# Designing a minibinder against a Parablautia superoxide dismutase family protein

This site on a Parablautia superoxide dismutase family protein posed a mixed chemical problem. Aromatic and aliphatic side chains, spread across strands and loops, offered surface to bury, but among them lay polar groups that would need partners once water was displaced. All structures and binding effects described here were inferred by computation, not observed.

Target sequence: MPFINSLYPAIPDAQAVVHGNESYPNLNGIVFFCQMPYGVFINAQFHGLPPINATNPNRFMGFHIHENGDCSLDQNQEFAFTGNHYNPDNMPHPSHRGDLPPVINCGGYAWQSFLTDAFRVEEIIGHSIILHALPDDFMTQPSGNSGAKIGCGIIRVNA

Starting minibinder, 94 residues: DEEELRRLLRDDDLLHELPLMFDRLVMRAAREFLRSGRDNEPELLRSFMEAHFAVNQANVAFPRARDRGQRERFRRLVREAYRRIQEFRRRFRQ

Co-folded model of the target and the binder:
């Protein structure tokens, strides 16, 4: 199969536009997904992240694909309809297919790029990508004790 | 490990394994760093962030590593990223 997706970032196969809940109205992000022969190349950028201070001392933020592509807010302004981490293999955290490297908050901005062989792009279309308020501890079931879901975006094909 | 790095760097057909290796190294480093509670140490945090940034720079260069010159640029970025990861590990053990 040709490697047209190796021309990143010219033609990403999928993307998610991430928006914050009402508590984080300036939070926005974009996550690009490029299918390559050896894995999925991901480039994620976030802006408007919570400032680091006494109220929010956490620099690392949990970053996961969740099973349901429903970024609706409930009555508590939470992304309550996204389900669990994407985990078709029934593995414990942090070995869910949807378990991604944490986002690192650099003064309200974050950027990371990585290649993962945990999934193919087509299998994650329609799922949600979630940014959490707290660090993923990489141990606690089921989500690494990552706290509130403060950013949500649906992974969509880039036509 | 450094021997695996050298093996992957020697062969153009294996370059795709370098971003996968970095994903594993960064995840392990991040896990250990967070579990230690030492992310409040400014110099250690700075060292981790420098390694993370260098890995990002190398990984973004991978899709563009199509000709000899760009593959050499990718290799240089990979070596720098690995050096920074090892520097973080050295500081973390102290």

The binder met the target with two helices. Helix 2 ran from target Y38 and L115 to F138, while helix 3 crossed target F60, I104 and the strand bearing W111 and S113.

## Round 1: N59W/R66Q

Against the starting design, the N59W/R66Q variant was predicted to bind more weakly. Binder N59, on helix 3, had hydrogen-bonded to the backbone of target S113, whereas loop residue R66 had no lasting contact. Tryptophan may have been too bulky there, but the variant could not be placed reliably, and the two effects were not separated.

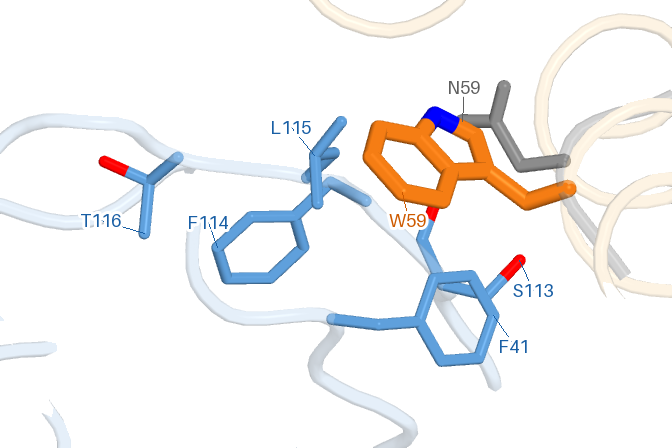
N59W overlaid on the earlier pose near target F41, S113 and L115, with the old side chain gray, the new one orange and target residues blue. Each close-up shows one of several predicted models, with close polar atoms joined by dashes; the text goes by what most predictions agree on, which may be fewer bonds.

## Round 2: R35W/H52Y

When R35W/H52Y was introduced, the modelled complex was weaker. Binder R35 on helix 2 had rested against target M139, and H52 on helix 3 against target I104. Larger rings might have suited these nonpolar partners, but no dependable pose emerged to explain the loss.

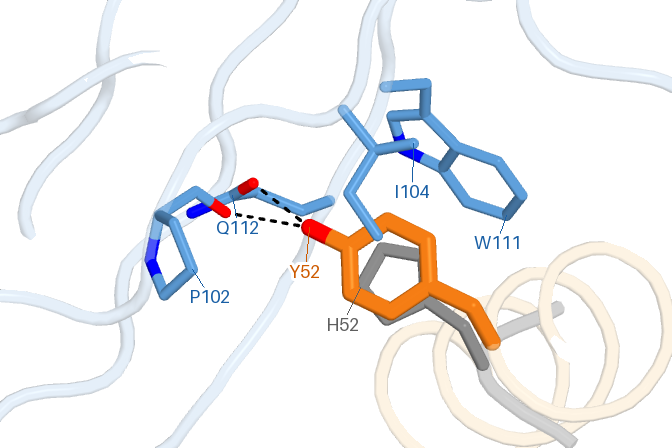
H52Y with target P102, I104, W111 and Q112.

## Round 3: L20Y

L20Y raised predicted affinity and was carried forward. On helix 2, tyrosine kept the leucine's packing against target L115, T116 and D117 and added a hydrogen bond to the backbone of target Y38. The broader ring, the new bond or both could have helped.

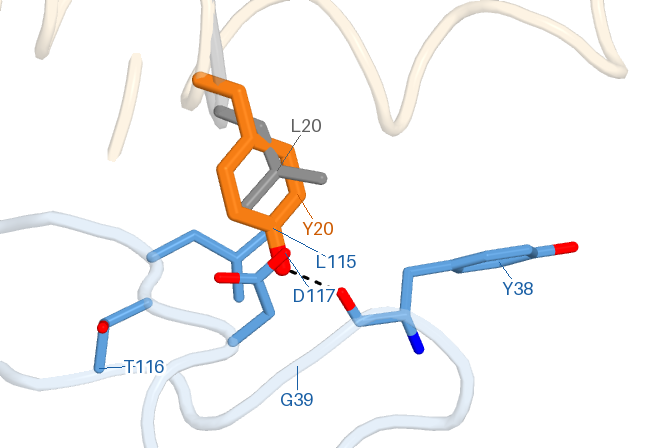
L20Y with target Y38, L115, T116 and D117.

## Round 4: L34A/H52M

Carrying L34A/H52M, the modelled complex appeared far less stable than with the best design so far. Binder L34 on helix 2 had touched target P135, and H52 had touched target I104. Alanine offered less nonpolar surface and methionine replaced a ring with a flexible chain, but the uncertain pose left the cause open.

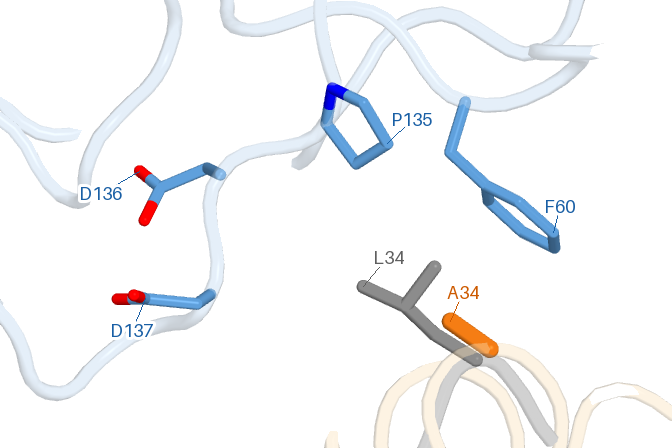
L34A overlaid on the earlier pose near target F60, P135 and D137.

## Round 5: L34I/N59E

The L34I/N59E mutant was classed as strongly affinity-reducing in prediction, with no trustworthy pose. Isoleucine changed the branching of the side chain facing target P135. Glutamate, unlike asparagine, could not donate a side-chain hydrogen bond to the backbone of target S113. Either change might have been responsible.

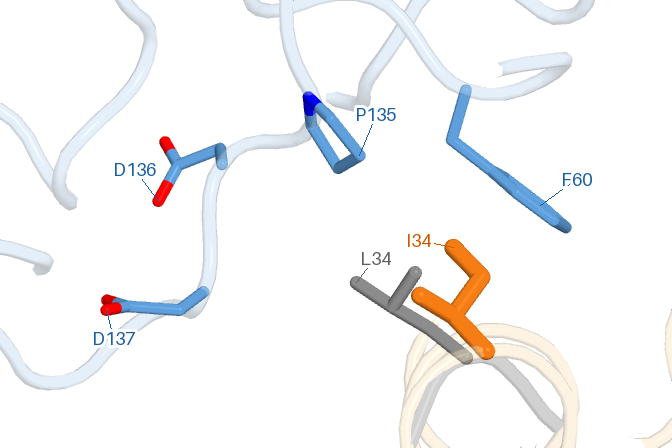
L34I overlaid on the earlier pose near target F60, P135 and D137.

## Round 6: Y20H

The predicted effect of Y20H was weaker binding. Histidine preserved the bond to the target Y38 backbone and the packing on L115 and D117, but lost T116. This suggested that the hydrogen bond could not make up for a smaller, more polar ring.

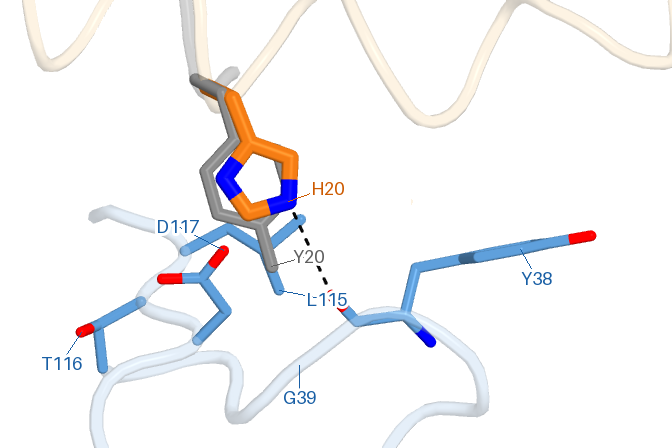
Y20H with target Y38, L115, T116 and D117.

## Round 7: Y20R

Compared with the best design so far, the Y20R variant was expected to bind less tightly. Arginine also bonded to the target Y38 backbone, but lay against that residue instead of L115, T116 and D117. Binder M27 lost target P102 as well. Again, covering the L115 patch seemed to matter.

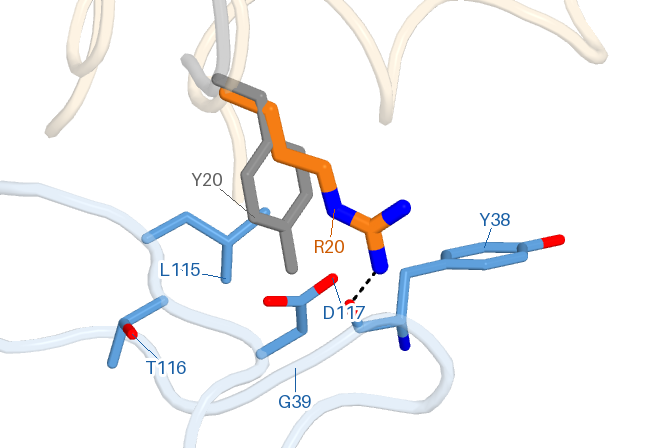
Y20R with target Y38, L115, T116 and D117.

## Round 8: N59F

With N59F introduced, the predicted complex was much weaker and had no reliable pose. Phenylalanine could not reproduce the asparagine's bond to the target S113 backbone. As a lone replacement, it supported the inference that this position suited a compact hydrogen-bond donor, consistent with the tryptophan and glutamate variants.

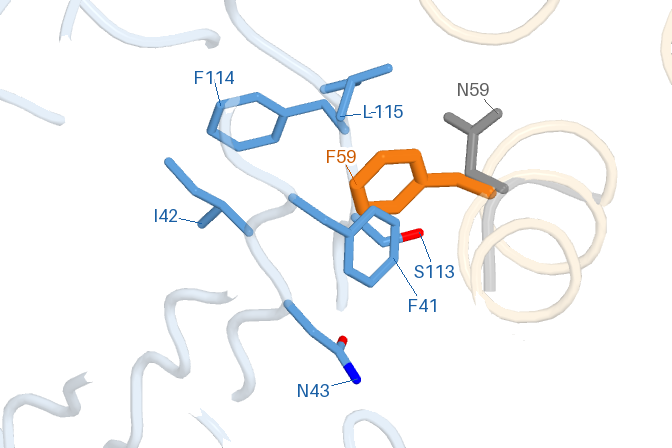
N59F overlaid on the earlier pose near target F41, S113 and L115.

## Round 9: N56Q

N56Q lowered computed affinity. Binder N56, on helix 3, had bonded to the backbones of target W111 and S113 and packed against W111 and Q112. Glutamine kept Q112 and a bond to the S113 backbone but lost W111 entirely, while binder M49 lost target C106. The extra methylene probably spoiled a close fit against the strand.

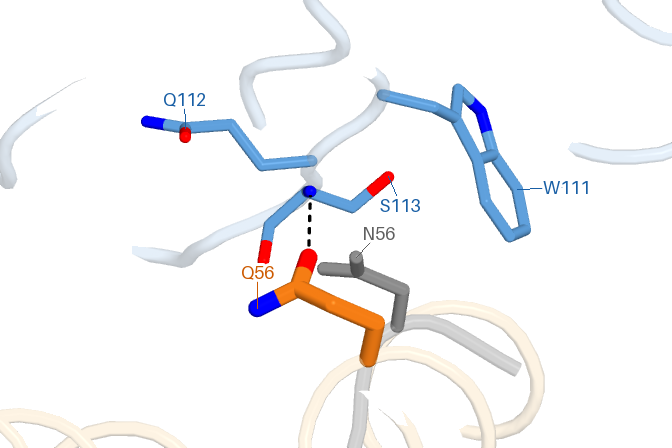
N56Q with target W111, Q112 and S113.

## Round 10: Y20F/N56D

With Y20F/N56D, the modelled complex appeared more stable than with the best design so far, and both replacements were kept. Phenylalanine gave up the target Y38 bond but still covered L115, T116 and D117. Aspartate lost the bond to the target W111 backbone yet, unlike glutamine, still packed on W111, retaining Q112 and the S113 backbone bond too. These contacts did not explain the gain, and neither replacement could be credited alone.

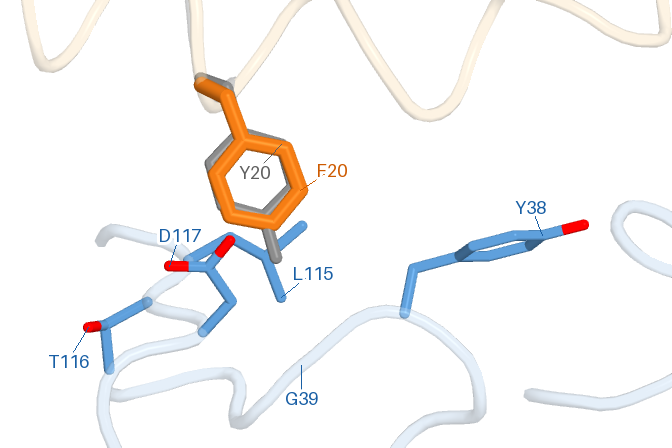
Y20F with target Y38, L115, T116 and D117.

## Round 11: M49N

Prediction classed M49N as sharply affinity-reducing. Binder M49, on helix 3, had lain against target I104 and C106. A shorter, polar amide was presumably a poor match for that hydrophobic pair, although the variant's position on the target was unresolved.

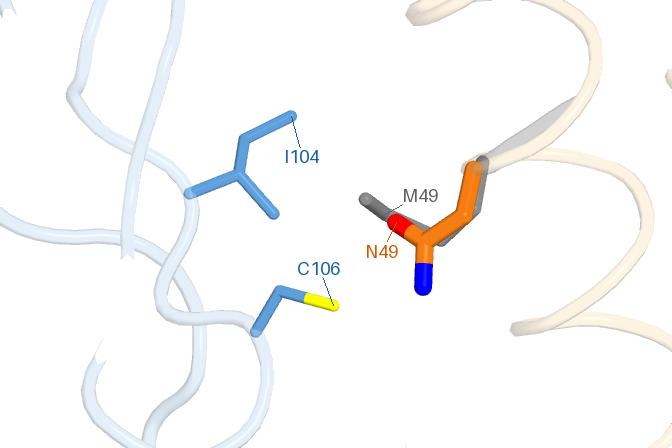
M49N with target I104 and C106.

## Round 12: H16E/D23Y

H16E/D23Y was expected to make binding much weaker. On helix 2, H16 had leaned on target Y38, and D23 had bonded to the backbone of target L115. The pair removed both a packing ring and a short hydrogen-bond acceptor; no credible pose showed which mattered.

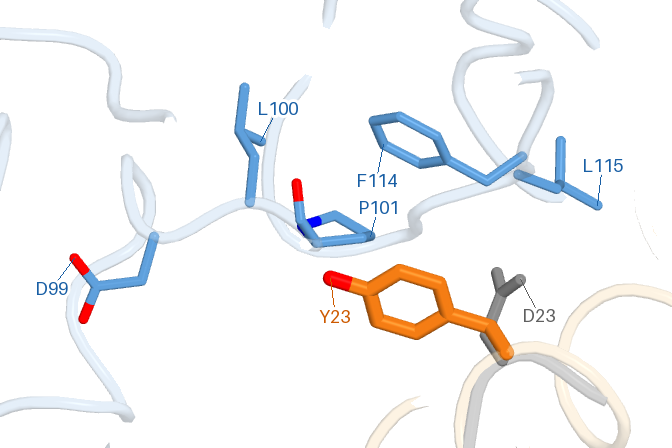
D23Y overlaid on the earlier pose near target P101, F114 and L115.

## Round 13: F20H/D56L

Relative to the best design so far, the F20H/D56L variant was predicted to bind far more weakly, and it could not be placed with confidence. Histidine had already fared poorly against the target L115 patch, and leucine's side chain could not replace the aspartate's bond to the target S113 backbone. Both plausibly contributed.

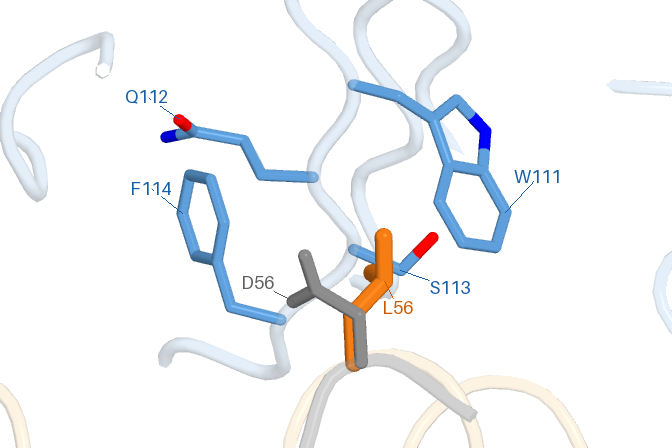
D56L overlaid on the earlier pose near target W111, Q112 and S113.

## Round 14: R31W/F48E

When R31W/F48E was introduced, the computed complex became far weaker, without a dependable pose. Binder R31 on helix 2 had contacted target F138, and F48 on helix 3 had contacted target F60 and I104. Placing a charge against that nonpolar surface was a plausible cost, though tryptophan's bulk could also have hurt.

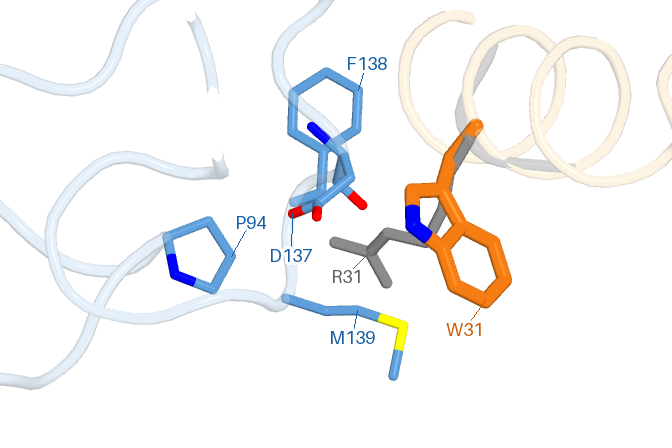
R31W overlaid on the earlier pose near target D137, F138 and M139.

## Round 15: H16R/P63I

H16R/P63I greatly lowered predicted affinity. Binder H16 had met target Y38, while P63 on helix 3 had nestled against target P9, M36 and F41. Replacing proline might have altered the local backbone as well as the packing, but the pose was uncertain and arginine's share was unknown.

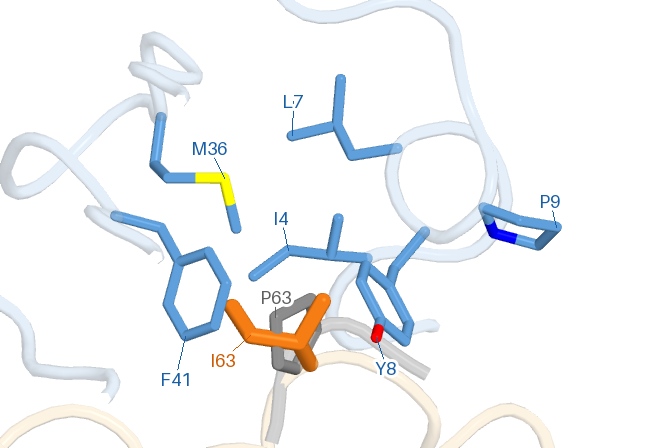
P63I with target P9, M36 and F41.

## Round 16: A30Y

Carrying A30Y, the modelled complex appeared far more stable than with the best design so far, and the replacement was kept. The alanine on helix 2 had only grazed target F60. Tyrosine packed against target F60, P102 and F138 and bonded to the D136 backbone, apparently filling an underused hydrophobic space while satisfying its hydroxyl. Binder L34 gained contact with target D137 and D56 a bond to target W111, although F48 lost target I104.

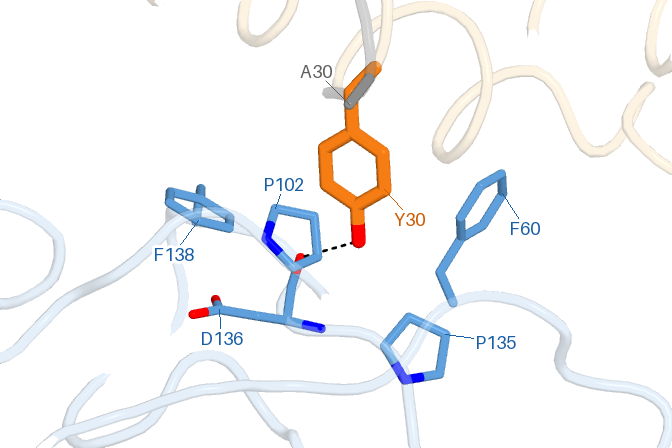
A30Y with target F60, P102, D136 and F138.

## The best design: L20F/A30Y/N56D

The best design overall combined L20F/A30Y/N56D. It had a confidently modelled interface and was predicted to bind far better than the start.

Final sequence: DEEELRRLLRDDDLLHELPFMFDRLVMRAYREFLRSGRDNEPELLRSFMEAHFAVDQANVAFPRARDRGQRERFRRLVREAYRRIQEFRRRFRQ

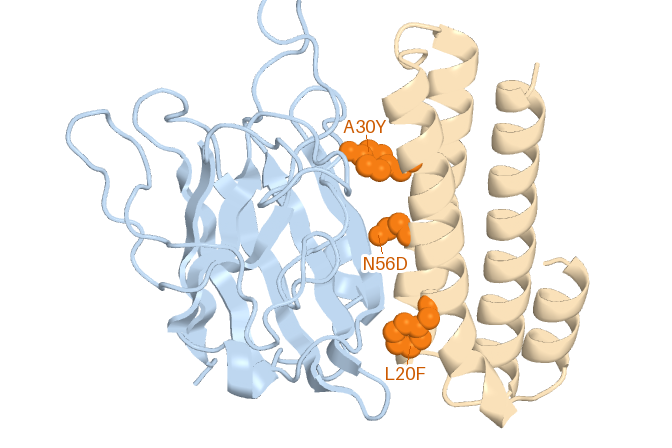
The whole final complex, with the target pale blue, the binder pale orange and side chains that differ from the start as orange spheres.

## What this target wanted from a binder

On helix 2, the predictions favored tyrosine at binder position 30, among target F60, P102 and F138, and phenylalanine or tyrosine at 20, over target L115 to D117. Histidine and arginine at 20 were disfavored despite their hydrogen bond.

On helix 3, they favored hydrophobic methionine at 49 against target I104 and C106, and short polar side chains along the W111 to S113 strand: aspartate or asparagine at 56, and asparagine at 59. They argued against a polar amide at 49, a longer amide at 56 and an aromatic ring at 59.

Binder H16, D23, R31, L34, F48, H52 and P63 were changed only in pairs, all predicted to weaken binding, so keeping them was the cautious choice, though their individual importance remained unknown.